# Reshaping an antibody against an archaeal PIN domain protein

The starting design is an antibody Fv, a pair of heavy and light variable domains, and it has no settled way of sitting on its target, a PIN domain-containing protein from Archaea. None of these binders has been made or tested, so structures and outcomes alike are computed.

Target sequence: MGMVMSSQAYIIDPTVLLLYFIGNEDAKTVVENIIEEHAYGYILEPMLVELFQKMVEYFGYTVASSRLEAIKNSNIRLINVDFELIRDAGRIKASNPSMPMVYAYMIALAKKFNATIVTADTRFRVSNINIKIEYINIE

Starting design: VH: EVQLVESGGGLVQPGRSLRLSCAASGFTFSNYVMHWVRQVPGKGLEWVSGIYPNSGAKGYVKSVKGRFTISRDNAKNSLYLQMNSLRAEDTALYYCVKDGSVGWFKKGFTSWGQGTLVTVSS VL: DIQMTQSPSTLSASVGDRVTITCRASQSIDDNLAWYQQKPGKAPKFLIYKASNLERGTPSRFSGSGDGTEFSLTISSLQPDDFATYYCLEVNSYPYTFGQGTKVEIK

A model of the two together, with the target as the first chain:
Amino acid sequence: MGMVMSSQAYIIDPTVLLLYFIGNEDAKTVVENIIEEHAYGYILEPMLVELFQKMVEYFGYTVASSRLEAIKNSNIRLINVDFELIRDAGRIKASNPSMPMVYAYMIALAKKFNATIVTADTRFRVSNINIKIEYINIE
Amino acid sequence: EVQLVESGGGLVQPGRSLRLSCAASGFTFSNYVMHWVRQVPGKGLEWVSGIYPNSGAKGYVKSVKGRFTISRDNAKNSLYLQMNSLRAEDTALYYCVKDGSVGWFKKGFTSWGQGTLVTVSS
Amino acid sequence: DIQMTQSPSTLSASVGDRVTITCRASQSIDDNLAWYQQKPGKAPKFLIYKASNLERGTPSRFSGSGDGTEFSLTISSLQPDDFATYYCLEVNSYPYTFGQGTKVEIK
Repeated sequence: MGMVMSSQAYIIDPTVLLLYFIGNEDAKTVVENIIEEHAYGYILEPMLVELFQKMVEYFGYTVASSRLEAIKNSNIRLINVDFELIRDAGRIKASNPSMPMVYAYMIALAKKFNATIVTADTRFRVSNINIKIEYINIE
Repeated sequence: EVQLVESGGGLVQPGRSLRLSCAASGFTFSNYVMHWVRQVPGKGLEWVSGIYPNSGAKGYVKSVKGRFTISRDNAKNSLYLQMNSLRAEDTALYYCVKDGSVGWFKKGFTSWGQGTLVTVSS
Repeated sequence: DIQMTQSPSTLSASVGDRVTITCRASQSIDDNLAWYQQKPGKAPKFLIYKASNLERGTPSRFSGSGDGTEFSLTISSLQPDDFATYYCLEVNSYPYTFGQGTKVEIK
């Protein structure tokens, strides 16, 4: 019998990475599984702007830069916006007009990669779309 | 259990200085934004100042900017407020406050000390 | 700066009454609003975060609602322990701003 690893895939909200760096246990479990190659992890690359801003506010520029570089060099895959993703996210937002654009992109990515969205943002909710969302408790 | 214990209040004349201290325990102090909030006895609450855990980023209400300096010592789990050029309108009970917020998740002031009274009077 | 206007300033009520306190922001704060209860001689007690989420230990008779500029705190059936002053706080942007308070007192 060969070892067949059931690969969990995540679309990572930057809130989870910030919680990881602060030492949140639930965020550590998810992020360390990705770093240790027990799961796949994807993040929409433009969202790293907001992560960097928050890391500078909390940790200062030097530490924030080092952590951003660590993310770049990790197993976390950085996903660019292309026209296919724009179309897919646009379709989702047309059906959910009040949804923030970023949520629509993350949902489109979750569908593309058959992945679970992992987030600490409890406002990230969808009632009419069949995707998995895992919420990180900030406690 | 989160505990915040303020000290350093007292009676001072206008134009003088005081330094407030807050000893924190029961949480990882170096992970949280900390604040000072004041309340004139029998009146409402006013946010005075806040400081980020490690970056040194800080803010102040307009009426104290340039006169008050917030600081923290994470090794001692301590928050400070240096209050210079004190005015009668600075008379208040000063609370040390833990911000429960983490990044984008804005929660609010989840834990409060009992306050230290500053009276500025000639 | 965001201005928070809280109403009423004072509210007289009896045990068992449903009471509602409102807070209005001068600009949108999304759901970045907290509610506090304060009794004389005590520090404020944290009740509600993100407009509608009860903090651990807050009795279920408390509820919060609102998004944008209009918010409310409701006590479904007022209890003797609920006579206090209530404050809203916006945590959207610095400087953070409290409402002026609502004193709930026995009728």

Binder residues carry H: for the heavy chain or L: for the light, and target residues have no prefix. Numbering runs sequentially along each chain, not by an antibody scheme. Each mutant is built on, and compared with, the best design so far, called the template.

## H: serine 101 to leucine and phenylalanine 105 to isoleucine

This double change in CDR-H3 seems to hurt predicted binding. Neither template nor mutant has a reliable placement, so contacts cannot explain the result, and neither substitution can be blamed alone. Both are dropped.

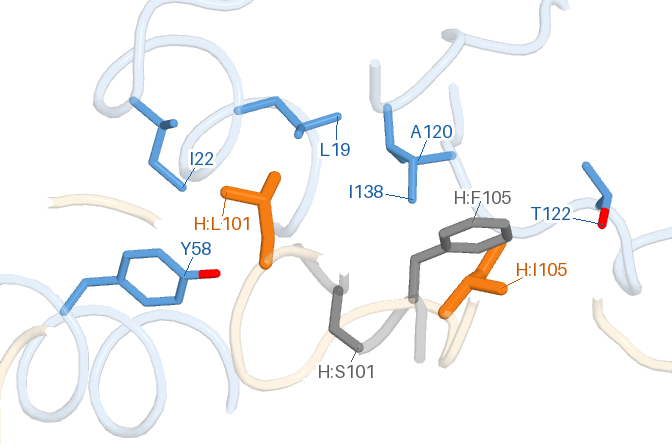
H: serine 101 to leucine and phenylalanine 105 to isoleucine, with old side chains gray, new ones orange and target residues, including Leu19, Ile22 and Tyr58, blue. Each close-up shows one of several predicted models, with close polar atoms joined by dashes; the text counts only contacts that most of the models share.

## H: tyrosine 32 to tryptophan

What this mutant does to predicted binding is improve it greatly. The antibody now takes a defined position, with H:Trp32 of CDR-H1 resting against the target's Ile22. The broader ring plausibly covers that hydrophobic side chain better than tyrosine can. This becomes the template.

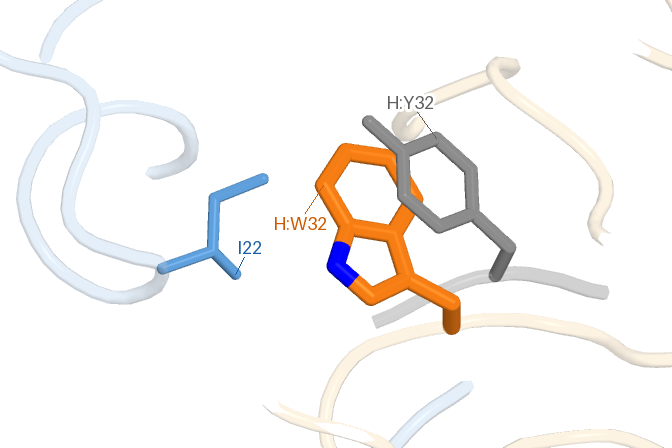
H: tyrosine 32 to tryptophan, with target Ile22.

## L: aspartate 30 to arginine

The model suggests that this substitution leaves affinity far lower than before. L:Asp30 of CDR-L1 only grazes Arg123, yet with arginine in its place the complex loses its defined arrangement. Repulsion between the positive charges is a likely cause. Aspartate stays.

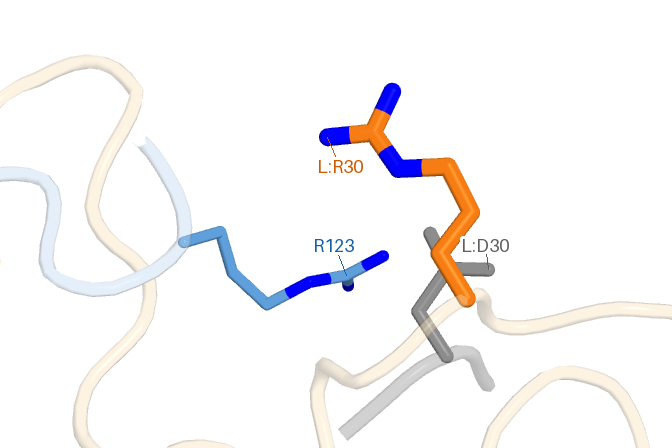
L: aspartate 30 to arginine, with target Arg123.

## H: tyrosine 52 to glutamate

With glutamate engineered in here, the target is predicted to find the antibody a much looser partner. H:Tyr52 of CDR-H2 hydrogen-bonds to Glu57 and lies against both Glu57 and Tyr58, whereas the mutant finds no dependable placement. Removing the ring and setting one acid beside another probably both cost something. Tyrosine is kept.

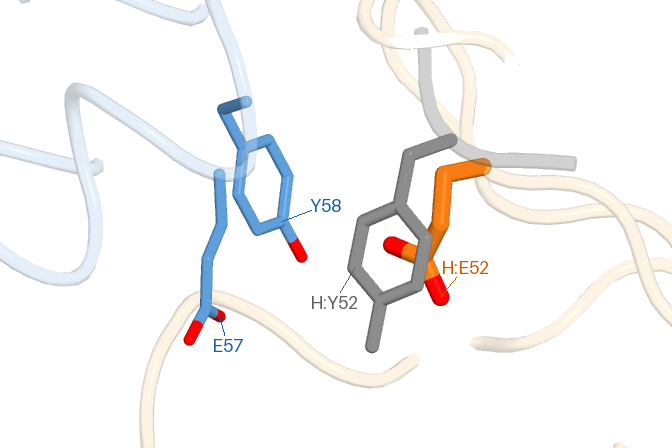
H: tyrosine 52 to glutamate, with target Glu57 and Tyr58.

## H: asparagine 31 to methionine and serine 55 to threonine

This pair seems to hurt modelled binding badly. H:Met31 touches Ile22 and Asn24 but lacks the asparagine's hydrogen bond to the Ile22 backbone. H:Thr55 bonds to the backbone of Phe59, where serine bonds to those of Glu57 and Tyr58. H:Trp32, H:Val33 and H:Pro53 also lose packing, which suggests a shifted interface. The substitutions' effects cannot be separated, and neither is retained.

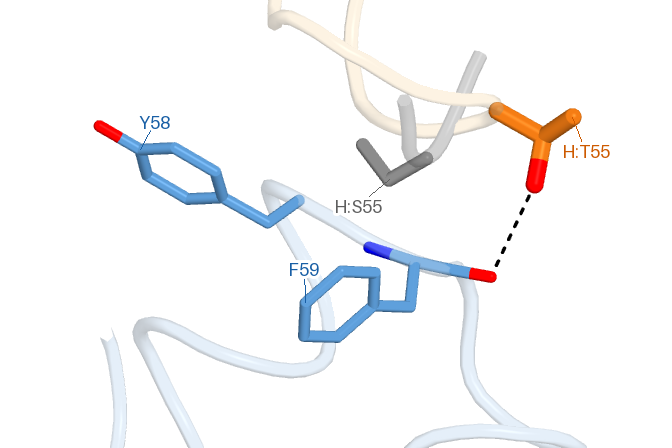
H: serine 55 to threonine, with the old binder laid onto the new pose beside target Tyr58 and Phe59.

## H: alanine 57 to lysine

The computed effect of this mutant is to improve binding. Alanine makes no lasting contact, while the long, positive H:Lys57 reaches the target's Glu57 and forms a salt bridge, the likely source of the gain. Lysine joins H:Trp32 in the template.

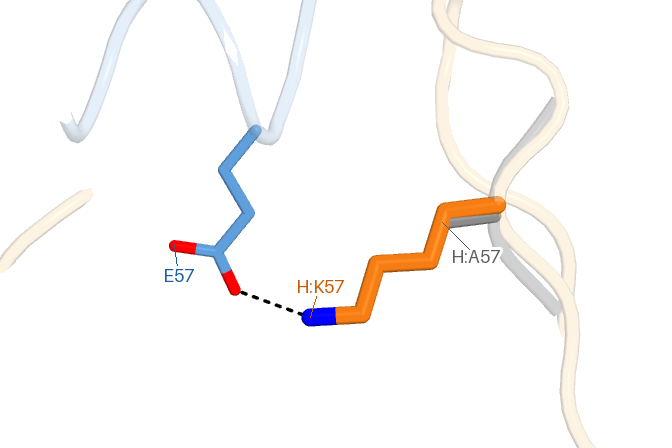
H: alanine 57 to lysine, with target Glu57.

## H: valine 102 to tryptophan

The model suggests that tryptophan here leaves affinity lower. H:Val102 nestles against Leu18 and Ile22, and tryptophan keeps these while adding Leu19. The contacts alone do not explain the loss, though the bulky ring may fit this patch awkwardly. Valine remains.

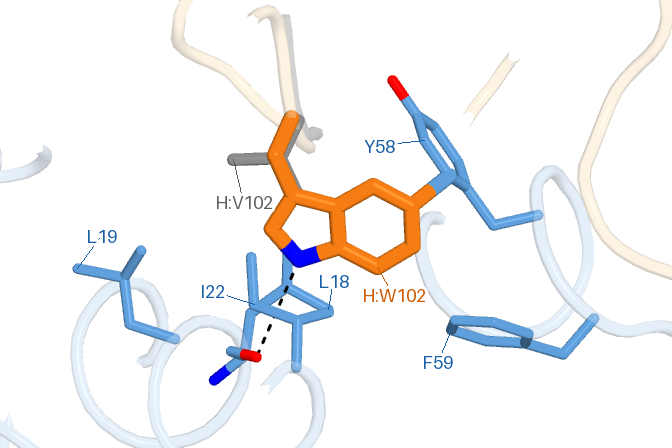
H: valine 102 to tryptophan, with target residues including Leu18, Leu19 and Ile22.

## H: phenylalanine 105 to leucine and L: aspartate 31 to glutamate

With both substitutions built in, the target is expected to find the antibody a tighter partner. H:Leu105 meets Thr15, Leu19, Ala120 and Ile138 just as phenylalanine does, and L:Glu31, like aspartate, only brushes Arg123. Nearby, H:Val102 gains contact with Ile138. The smaller leucine may let the loop settle closer, but neither change can take the credit alone. Both enter the template.

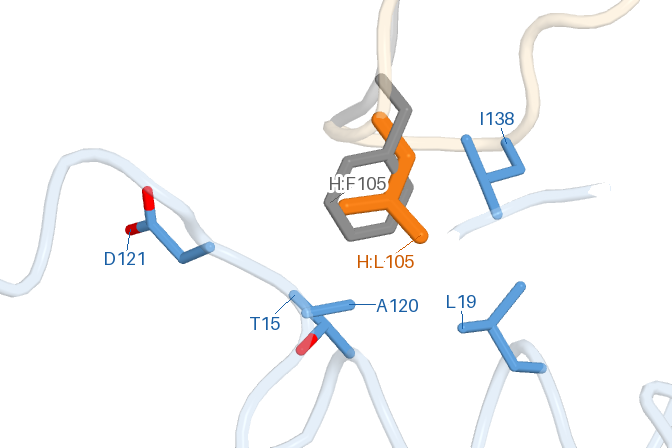
H: phenylalanine 105 to leucine, with target residues including Thr15, Leu19, Ala120 and Ile138.

## H: asparagine 54 to methionine

This change seems to do essentially nothing to predicted binding. Methionine gives up a hydrogen bond to the Phe59 backbone but still leans on that residue, and the main-chain bond with Tyr58 survives. What matters here may be largely the backbone. The template keeps asparagine.

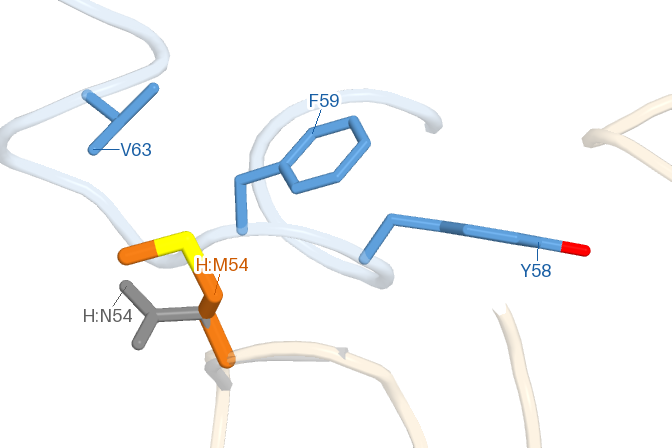
H: asparagine 54 to methionine, with target Tyr58, Phe59 and Val63.

## H: lysine 107 to leucine

What this mutant does to computed binding is reduce it sharply. Either side chain contacts Ile138, and neighboring CDR-H3 residues even pick up Leu19 and Asp121. However, the hydrogen bonds from H:Tyr52 to Glu57 and from H:Asn54 to the Phe59 backbone disappear, and H:Val102 leaves Tyr58. Leucine may draw CDR-H3 into a position that compromises CDR-H2. Lysine stays.

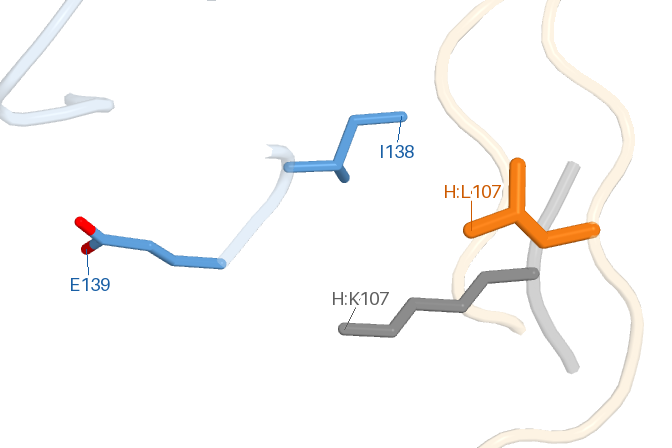
H: lysine 107 to leucine, with target Ile138 and Glu139.

## H: asparagine 31 to threonine

The model suggests that threonine leaves affinity lower than the template's. H:Asn31 sits against Ile22 and hydrogen-bonds to its backbone, while threonine merely skims Ile22 and Tyr58. H:Trp32 also loses Ile22, and H:Tyr52 its bond to Glu57. The shorter, branched side chain probably cannot reproduce the amide's anchoring bond, and new packing elsewhere does not compensate. Asparagine is retained.

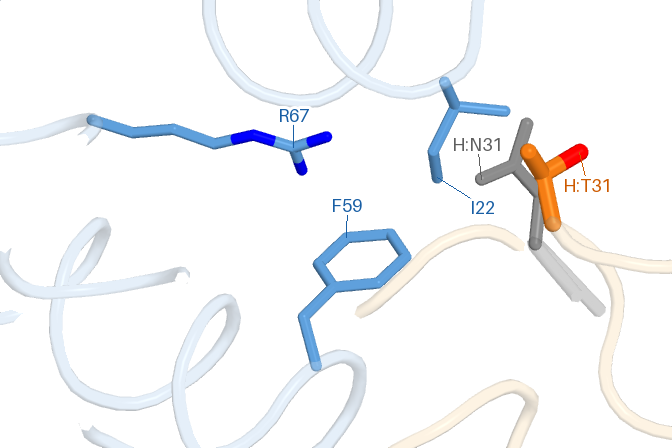
H: asparagine 31 to threonine, with target Ile22, Phe59 and Arg67.

## H: tyrosine 52 to histidine

Given histidine here, the antibody is predicted to be a far looser partner. H:His52 still hydrogen-bonds to Glu57 but loses tyrosine's packing against Glu57 and Tyr58. Surrounding contacts rearrange, costing the main-chain bond between H:Asn54 and Tyr58 and the H:Asn31 bond to Ile22. Together with the glutamate mutant, this implies that the larger ring matters and a hydrogen bond is not enough. The template is unchanged.

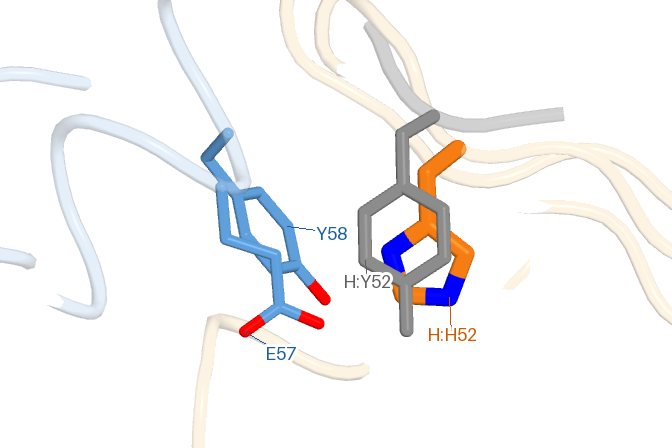
H: tyrosine 52 to histidine, with target Glu57 and Tyr58.

## L: aspartate 30 to threonine

This change seems to make no real difference to modelled binding. In the current complex, neither residue holds a steady contact with the target. The negative charge thus looks dispensable, suggesting that the earlier arginine suffers from its own charge or bulk. Aspartate stays.

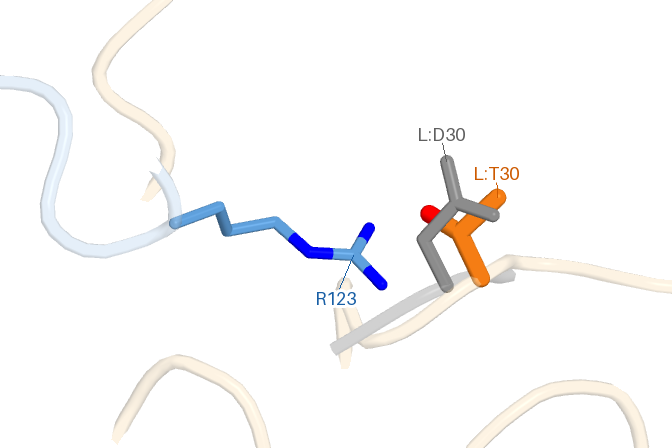
L: aspartate 30 to threonine, with target Arg123.

## H: lysine 57 to proline

The predicted effect of this mutant is to reduce binding greatly. The salt bridge to Glu57 gives way to a glancing touch, H:Tyr52 and H:Ser55 lose their hydrogen bonds to that residue, and H:Asn54 switches backbone partners. Beyond removing the charge, rigid proline probably distorts CDR-H2. Lysine is kept.

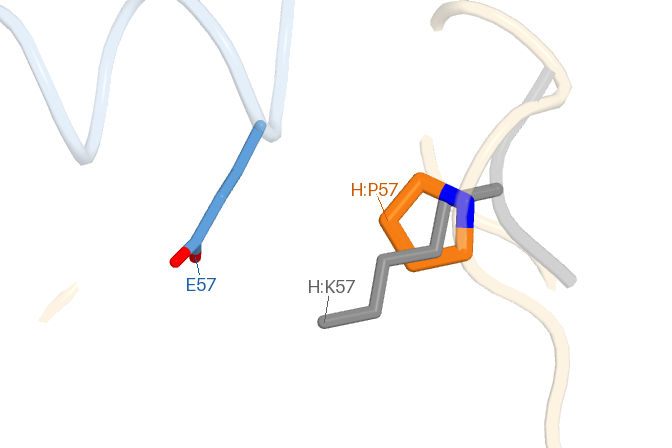
H: lysine 57 to proline, with target Glu57.

## H: serine 55 to aspartate

The model suggests that aspartate leaves affinity much lower. Serine's hydrogen bonds to the Glu57 and Tyr58 backbones vanish, leaving H:Asp55 pressed against Glu57, while H:Tyr52 loses its hydrogen bond and H:Pro53 its contact with Phe59. A carboxylate cannot donate a hydrogen bond as a hydroxyl does, and it likely repels Glu57. Serine remains.

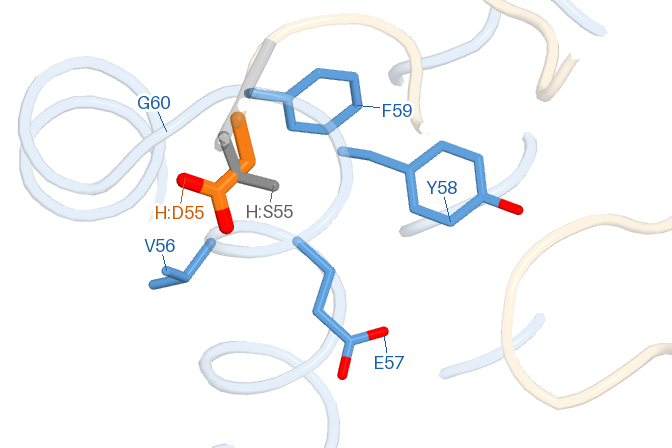
H: serine 55 to aspartate, with target residues Val56 through Gly60.

## The resulting design

The best design carries H: tyrosine 32 to tryptophan, H: alanine 57 to lysine, H: phenylalanine 105 to leucine and L: aspartate 31 to glutamate. It is predicted to bind far better than the start, with a confidently modelled interface.

Final design: VH: EVQLVESGGGLVQPGRSLRLSCAASGFTFSNWVMHWVRQVPGKGLEWVSGIYPNSGKKGYVKSVKGRFTISRDNAKNSLYLQMNSLRAEDTALYYCVKDGSVGWLKKGFTSWGQGTLVTVSS VL: DIQMTQSPSTLSASVGDRVTITCRASQSIDENLAWYQQKPGKAPKFLIYKASNLERGTPSRFSGSGDGTEFSLTISSLQPDDFATYYCLEVNSYPYTFGQGTKVEIK

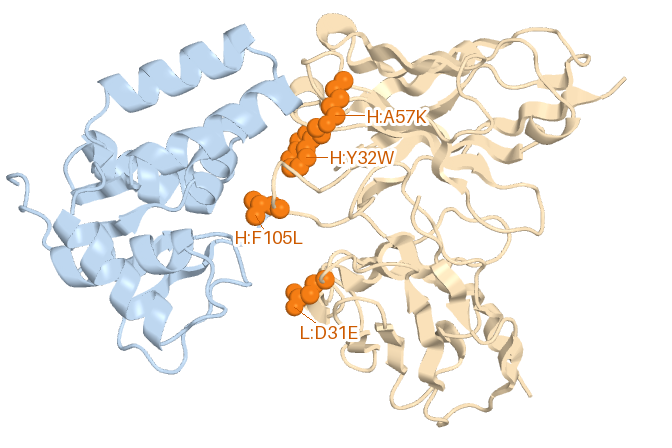
The whole final complex, with the target pale blue, the binder pale orange and side chains that differ from the start as orange spheres.

## What this target wants

The predictions favor an interface carried by the heavy chain. Around the target's Glu57, Tyr58 and Phe59, they favor a large, hydrogen-bonding aromatic at H:Tyr52, a small hydroxyl at H:Ser55 and a positive charge at H:Lys57, while H:Asn54 tolerates methionine. At Ile22, they favor the amide of H:Asn31 for the backbone and the broad ring of H:Trp32 for packing.

CDR-H3 covers the largely hydrophobic surface around Leu18, Leu19 and Ile138. The preferred design has modest aliphatic side chains at H:Val102 and H:Leu105, though the leucine is never tried alone, and it keeps H:Lys107. H:Trp104 packs broadly, from Pro14 and Leu18 across to Leu51 and Lys54, but no mutant probes its importance.

The predictions argue against acids near Glu57, proline in place of H:Lys57, tryptophan in place of H:Val102, leucine in place of H:Lys107 and an added arginine near Arg123. Above all, they favor preserving the CDR-H2 hydrogen bonds to Glu57 and Tyr58 over adding hydrophobic contact elsewhere.